# Nanobody variants against RsfS

The target is ribosomal silencing factor RsfS from Bacillota.

Target sequence: MTSLEQARKIVQVMDSKKAKDIRLIKIEGISSLGDYFVVASASNTTQVKAIADEVEDEMTKLGLEPNRVEGRQSAQWILMDYYDVMVHVFLDEARSFYNLERLWSDAPQLDISDLLTQN

Starting nanobody, numbered sequentially along the chain: QVQLVESGGGLVQPGGSLRLSCAASGFKLVLYLNNWVRQAPGKGPEWIAVIHGTISIHRTDSTKGRFTISRDNAKNTLYLQMTSLKPEDTALYYCAKDMPDGVDLEYRGPGTQVTVSS

Backbone model:
């Protein structure tokens, strides 16, 4: 399963859990951290945890385990490191406060409209 | 219980350097956000930087390029390396384990004073 296929699966899972403002950012050749960032948010910490848990559960079904998970207890910003795919699940307030997307402003965002449901 | 204790502050001349430490006990830093915050007399808190995983974000433009946030997970300790210090950097510096939304000491340490004076 390629890193792009993994990233697209994670987008699908996040959408199924009603994550907000899902973005897929290609960082291959720009950062040594991996190939893709997947970013989404939710309005409360319970939903942030639920999105991250569902991503982990679905990736485990595919035989994929994260290298590390950080921030799980506070759930203001959960980082899930899938080696070539970096997953970020934010509480809405934390996403605005840290403005992490500014670091990726030069990186292409991939079209994911085929993975999202209309709500 | 849950504690954050800052150290490494002091009096330093302009252009000097300091390394601040924040030792965490009762919890692992990797389970939470790790921030450095400063507060000058008569001013509100100013968030300097956050580290999460291998990513660091500076929120204060005036310290960008001069201050570096880092973390040693084995020692459960957060660091702020400060260089090219200026009088306007004079403040109480403290670490916070999450995005601050109150003044509860369990979410931040008591701080370490940095005074930059010519």
């Amino acid at each position: 399963m390629t890193s792009l296929e993994q990233a697209r699966k994670i987008v699908q899972v996040m959408d199924s859990k009603k994550a907000k403002d899902i973005r897929l950012i290609k960082i291959e050749g720009i950062s040594s951290l991996g190939d893709y960032f997947v970013v989404a948010s939710a309005s409360n910490t319970t939903q942030v945890k639920a999105i991250a848990d569902e991503v982990e559960d679905e990736m485990t079904k595919l035989g994929l385990e994260p290298n590390r998970v950080e921030g799980r207890q506070s759930a203001q910003w959960i980082l899930m490191d899938y080696y070539d795919v970096m997953v970020h699940v934010f509480l809405d307030e934390a996403r605005s406060f840290y403005n992490l997307e500014r670091l990726w402003s030069d990186a292409p965002q991939l079209d994911i409209s085929d993975l999202l449901t209309q709500n | 219980q849950v504690q954050l204790v800052e150290s490494g502050g002091g009096l330093v001349q302009p252009g000097g350097s300091l390394r601040l430490s924040c030792a965490a006990s009762g919890f692992k830093l990797v389970l939470y956000l790790n921030n450095w915050v400063r507060q000058a007399p008569g001013k509100g808190p100013e968030w300097i930087a956050v580290i999460h995983g291998t990513i660091s974000i500076h929120r204060t433009d005036s310290t960008k390029g001069r201050f570096t946030i880092s973390r040693d997970n084995a020692k459960n300790t957060l660091y702020l390396q400060m260089t090219s210090l200026k009088p306007e950097d004079t403040a109480l510096y403290y670490c916070a384990k999450d995005m601050p939304d109150g003044v509860d000491l369990e979410y931040r340490g008591p701080g370490t004073q940095v005074t930059v004076s010519s």

All structures and binding effects here are model predictions, and experiments might show something different.

## 1. Leu31Glu

Leu31Glu, in the binder's CDR1, gives a large predicted gain over the starting design. Both residues form backbone hydrogen bonds with target Gln73 and Ser74, but glutamate also rests against Gln73. Elsewhere, binder His52 gains contact with target Leu79, while binder Arg59 loses its hydrogen bond and packing with target Phe97. A long polar side chain may suit this polar target loop better than a hydrophobic one. The variant becomes the incumbent, the best design so far.

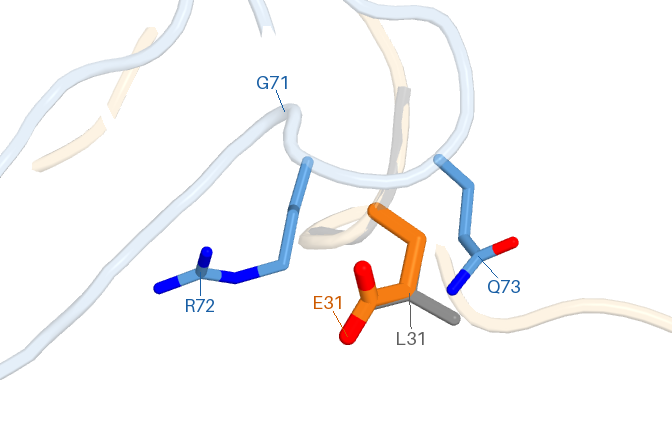
Leu31Glu beside target Gly71, Arg72 and Gln73, with the old side chain gray, the new one orange and target residues blue. The close-ups each come from a single predicted structure, whose polar contacts are dashed; some don't hold up in repeat predictions, and the text doesn't count them.

## 2. His52Tyr

His52Tyr, in CDR2, is predicted to weaken binding greatly. The incumbent's histidine donates or accepts hydrogen bonds at the backbone of target Glu70 and Trp77, and lies against both residues and Leu79. The tyrosine variant cannot be placed reliably on the target, so its contacts are unknown. The larger ring may not fit.

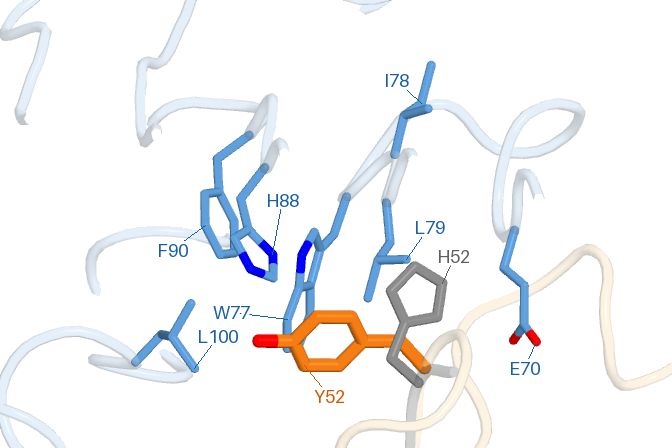
His52Tyr laid onto the incumbent's pose, near target Glu70, Trp77, Leu79 and His88.

## 3. His52Phe

With His52Phe, predicted binding is sharply reduced. Phenylalanine touches the same target residues as histidine, plus Gly71 and Ile78, but cannot make its hydrogen bonds. Binder Glu31 also loses its backbone bond to target Gln73, and binder Met99 its packing against target Gln76. This suggests that the bigger ring disturbs the neighboring loops, so His52 stays.

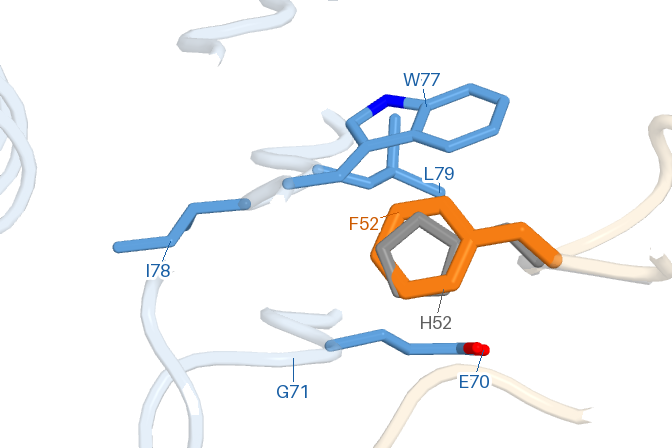
His52Phe with target Glu70, Gly71, Trp77, Ile78 and Leu79.

## 4. His52Leu

His52Leu is superior to the incumbent by the score. Leucine gives up histidine's hydrogen bonds but keeps contact with target Glu70, Trp77 and Leu79, and binder Ile55 now reaches target Trp77 and His88. The bonds therefore appear dispensable, and a modest aliphatic side chain probably matches this largely hydrophobic patch better. Leu52 is carried forward.

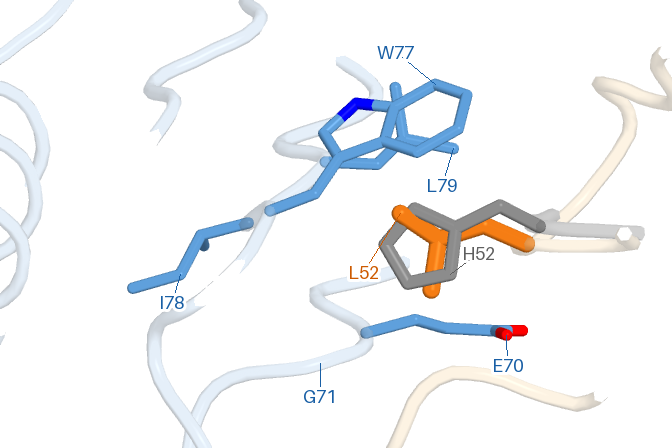
His52Leu with target Glu70, Gly71, Trp77, Ile78 and Leu79.

## 5. Thr54Pro

Thr54Pro, also in CDR2, is predicted to strengthen binding. Threonine only grazes target Leu33, Arg68 and Leu79, whereas proline settles against all three. Its nonpolar ring may fit that surface more closely, and its restricted backbone may steady the loop. Pro54 joins Glu31 and Leu52 in the incumbent.

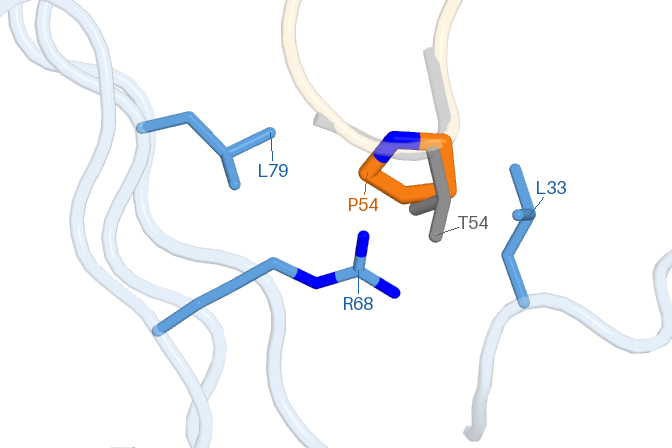
Thr54Pro beside target Leu33, Arg68 and Leu79.

## 6. Leu52Trp

Leu52Trp brings a large predicted loss. Tryptophan retains contact with target Trp77 and Leu79 and adds a hydrogen bond to the Trp77 backbone, but no longer meets Glu70. As with phenylalanine, the backbone bond between binder Glu31 and target Gln73 disappears. Every ring larger than histidine has fared badly here, which points to limited room.

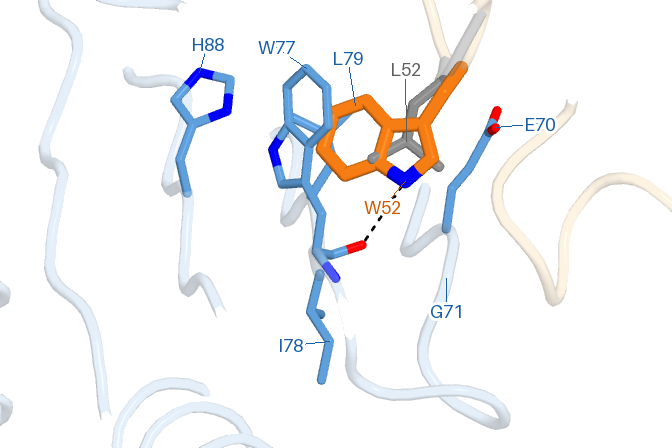
Leu52Trp among target Glu70, Trp77, Leu79 and His88.

## 7. Leu52Val

Predicted binding is essentially unchanged by Leu52Val. The shorter side chain touches target Trp77 and Leu79 but loses Glu70. Nearby, binder Pro54 picks up target Met86, and binder Ile55 trades target His88 for Leu79. The loop seems able to adjust around a smaller aliphatic residue, and the incumbent keeps Leu52.

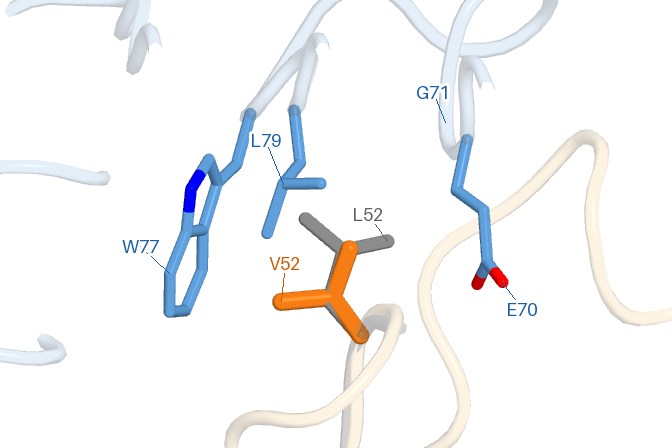
Leu52Val with target Glu70, Gly71, Trp77 and Leu79.

## 8. Ile57Leu

The CDR2 replacement Ile57Leu makes the nanobody far less likely to bind, by the model. Both isomers contact target Trp77, Tyr98, Leu100 and Leu103, so the contacts do not explain the loss. Isoleucine's branch close to the backbone may matter for the fit in this hydrophobic cluster. Ile57 stays.

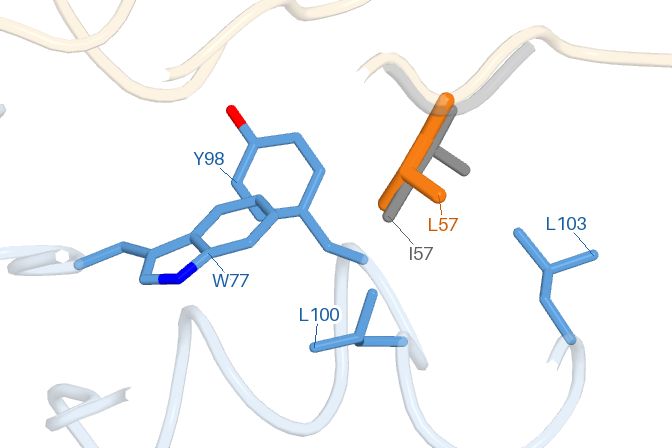
Ile57Leu among target Trp77, Tyr98, Leu100 and Leu103.

## 9. Pro100Leu

Pro100Leu, in the binder's CDR3, is about level with the incumbent by the score. Leucine lies against target Phe97 as proline does, while binder Met99 loses its packing with target Gln76. The larger hydrophobic side chain finds no new partner and is not kept.

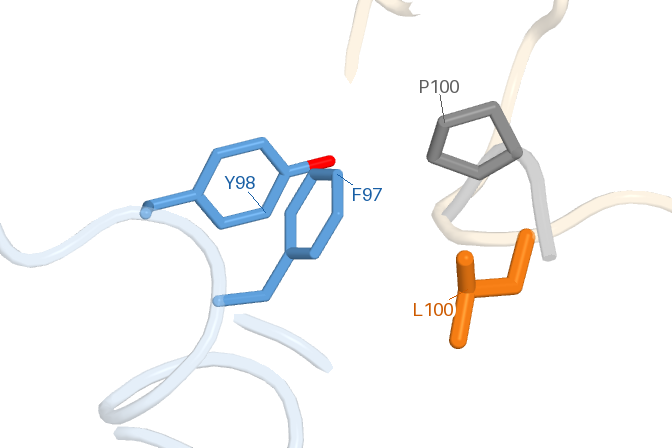
Binder Pro100Leu near target Phe97 and Tyr98.

## 10. Pro100Asp

Pro100Asp produces no clear predicted gain or loss. Aspartate gives up proline's contact with target Phe97 and forms no lasting substitute, and binder Met99 again stops packing against target Gln76. Binder Pro100 is retained, although its contact seems to contribute little.

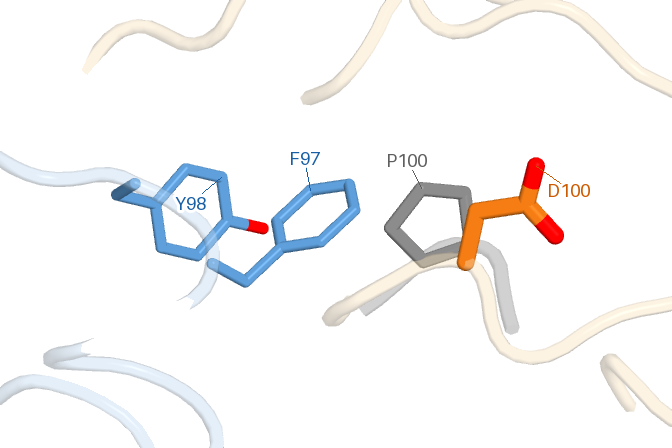
Binder Pro100Asp near target Phe97 and Tyr98.

## 11. Val30Ile

Val30Ile, in CDR1, leaves predicted binding about the same. Either residue leans on target Glu70 and forms a backbone-to-backbone hydrogen bond with target Gly71. The extra carbon adds no contact, and the incumbent stands.

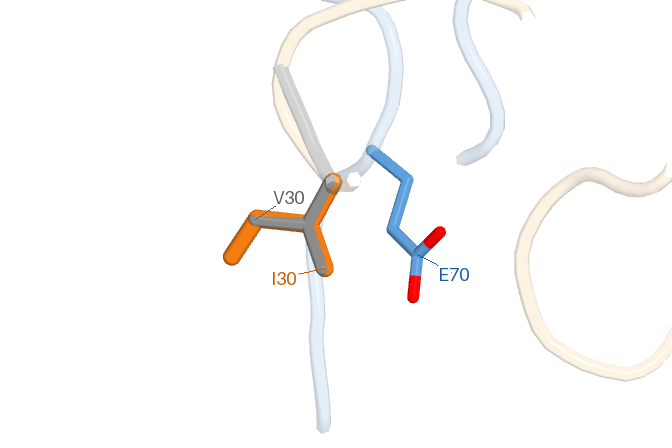
Val30Ile next to target Glu70.

## 12. Val30Tyr

With Val30Tyr, the nanobody is about as likely to bind as the incumbent, by the model. Despite its size, tyrosine preserves the contact with target Glu70 and the backbone bond to Gly71. This position probably acts mainly through its main chain, with room for different side chains. Val30 remains.

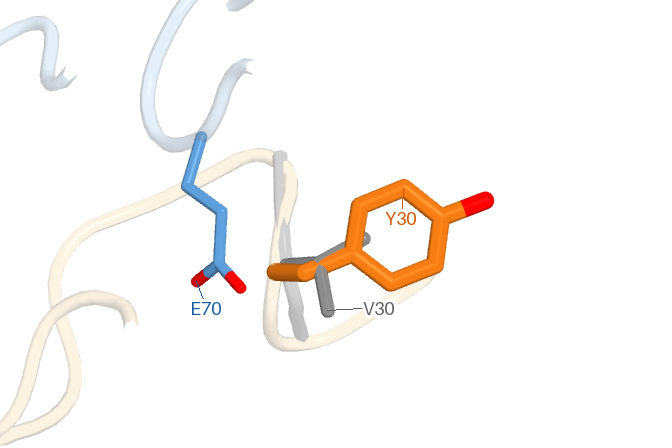
Val30Tyr next to target Glu70.

## 13. Leu33Ala

Leu33Ala, in the binder's CDR1, is predicted to have little effect on binding. Leucine sits against target Trp77 and Tyr98, which alanine scarcely reaches. Binder Val50 gains contact with Trp77, perhaps compensating. Binder Arg71 also comes near the like-charged target Arg68, and binder Met99 loses its packing with target Gln76. The replacement is not carried forward.

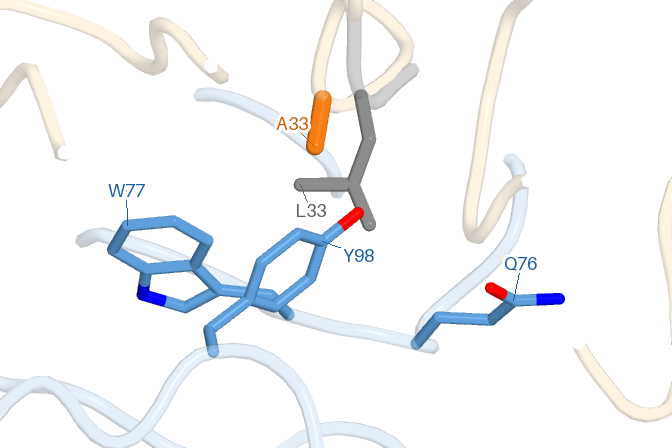
Binder Leu33Ala with target Gln76, Trp77 and Tyr98.

## 14. Met99Trp

Met99Trp, in CDR3, roughly ties with the incumbent by the score. Methionine spans target Gln76, Glu93, Ala94, Phe97 and Tyr98, and its backbone hydrogen-bonds to Gln76. Tryptophan packs only against Phe97, with a backbone bond to Tyr98 instead. Methionine stays, but its broad contact may be worth less than it looks.

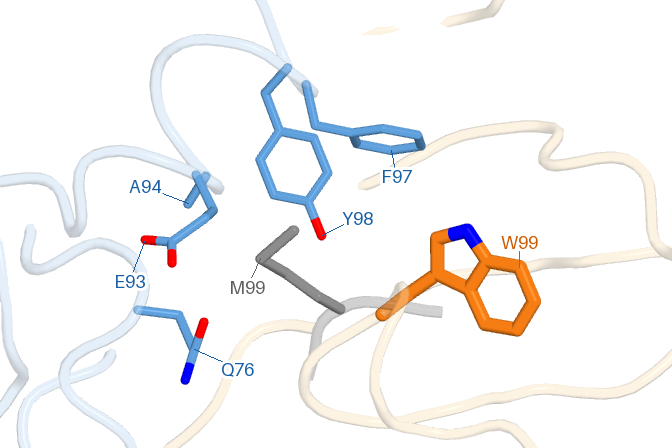
Met99Trp with target Gln76, Glu93, Ala94, Phe97 and Tyr98.

## 15. Val50Thr

Val50Thr, in CDR2, is inferior by the score. The two residues are similar in shape and both touch target Tyr98, so no lost contact accounts for the result. A plausible cause is that threonine puts a hydroxyl in place of a methyl, shielding a polar group from water without gaining a hydrogen bond to the target. Val50 is kept.

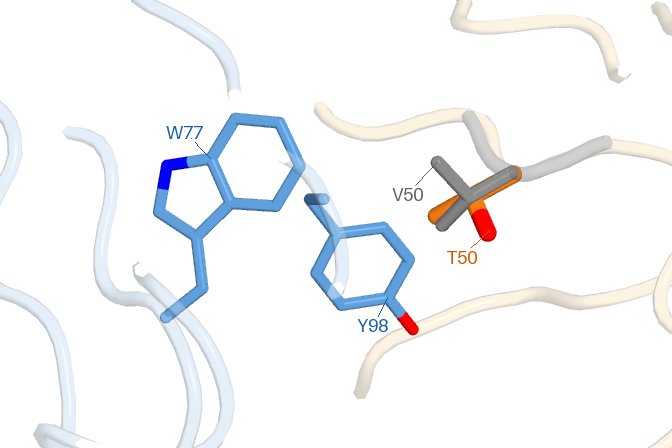
Val50Thr beside target Trp77 and Tyr98.

## 16. Ser56Arg

Predicted binding holds roughly steady with Ser56Arg in CDR2. Serine only brushes target Leu103, and arginine makes no persistent contact with the target. The long charged side chain probably points into solvent. The incumbent keeps serine.

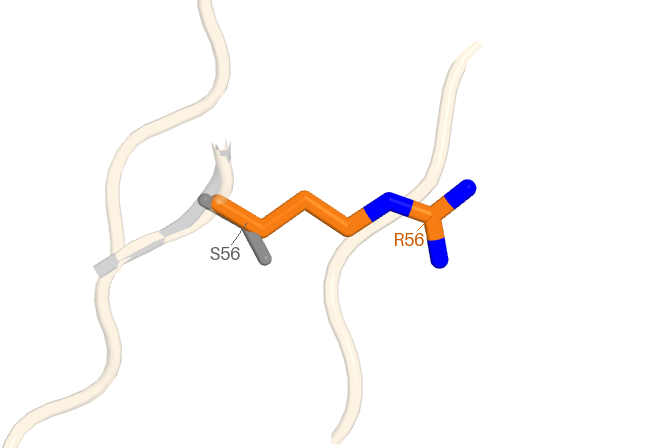
Ser56Arg, with no target residue close enough to be drawn.

## 17. Met99Gln

Met99Gln is predicted neither to strengthen nor to weaken binding appreciably. Glutamine holds none of methionine's contacts, including the backbone bond to target Gln76. Meanwhile, binder Glu31 gains a backbone bond with target Ser74, and binder Leu33 meets Gln76. These additions may offset the loss, but the replacement is not adopted.

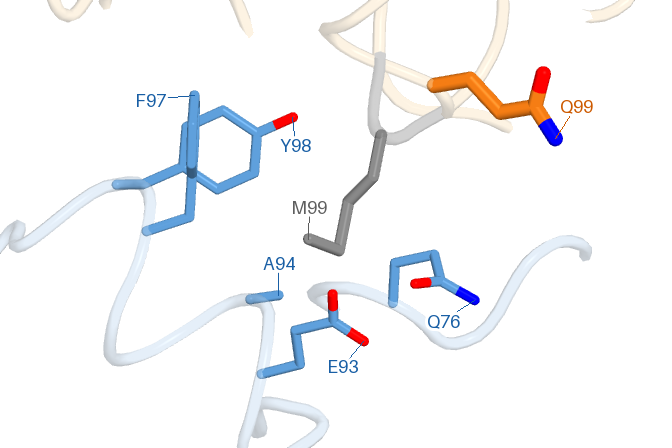
Met99Gln with target Gln76, Glu93, Ala94, Phe97 and Tyr98.

## 18. Glu31Ala

A large predicted loss follows from Glu31Ala in CDR1. In the incumbent, Glu31 forms a backbone hydrogen bond with target Gln73, while the alanine variant has no dependable modelled placement. Alanine could in principle make the same bond, so that contact does not explain the result. Since leucine is also far inferior here, glutamate's charge or polarity may be what matters. Glu31 stays.

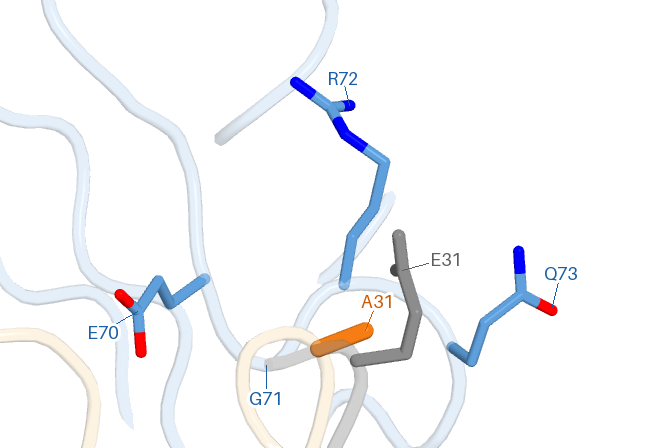
Glu31Ala laid onto the incumbent's pose, near target Glu70, Gly71, Arg72 and Gln73.

## 19. Met99Lys

Met99Lys leaves predicted binding practically unchanged. Lysine loses methionine's contacts with target Gln76 and the helix around Phe97, while binder Leu33 again gains contact with Gln76. Aromatic, neutral polar and charged replacements are all tolerated, which suggests that the interface depends little on this side chain. Met99 remains.

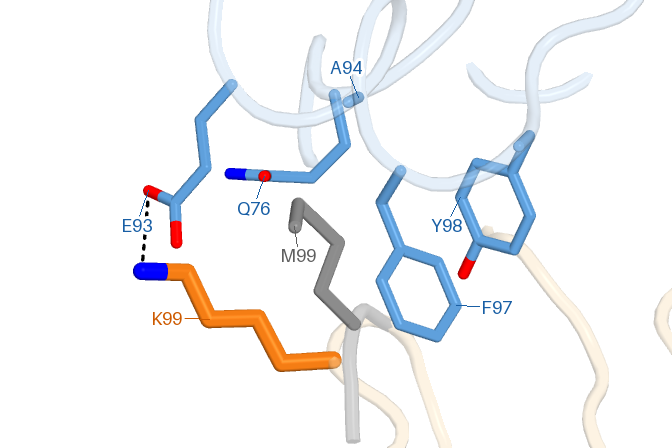
Met99Lys with target Gln76, Glu93, Ala94, Phe97 and Tyr98.

## The best design and what the target favors

The best design overall is Leu31Glu + His52Leu + Thr54Pro. It shows a large predicted gain over the start, and its interface is modelled with confidence.

Final sequence: QVQLVESGGGLVQPGGSLRLSCAASGFKLVEYLNNWVRQAPGKGPEWIAVILGPISIHRTDSTKGRFTISRDNAKNTLYLQMTSLKPEDTALYYCAKDMPDGVDLEYRGPGTQVTVSS

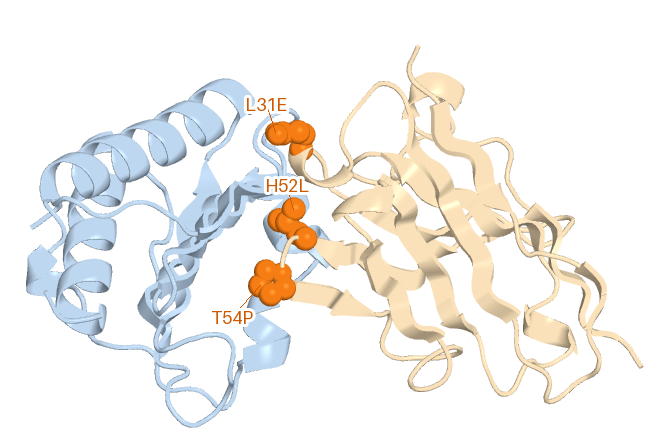
The whole final complex, with the target pale blue, the binder pale orange and the side chains that differ from the start as orange spheres.

The predictions favor closely fitting nonpolar side chains in CDR2, facing the target surface around Trp77, Leu79 and Tyr98. Binder position 52 does best with leucine or valine, and position 54 prefers proline to threonine against target Leu33, Arg68 and Leu79. Binder position 50 favors valine over threonine, and position 57 strongly favors isoleucine over leucine.

Along the target's polar stretch from Glu70 to Ser74, the predictions favor glutamate at binder position 31, with CDR1 forming backbone hydrogen bonds to target Gly71 and Gln73. The modelled interface also includes a salt bridge from binder Arg71 to target Glu70, hydrogen bonds from binder Asn35 and Asp98 to target Tyr98 and Ser74 respectively, and packing by binder Tyr32, Trp47 and Ile55. No trial tests their importance.

Binder positions 30, 33, 56, 99 and 100 accept the replacements tried without a clear predicted benefit. The choices to avoid in the binder, by the model, are phenylalanine, tyrosine or tryptophan at 52, leucine or alanine at 31, leucine at 57 and, less severely, threonine at 50.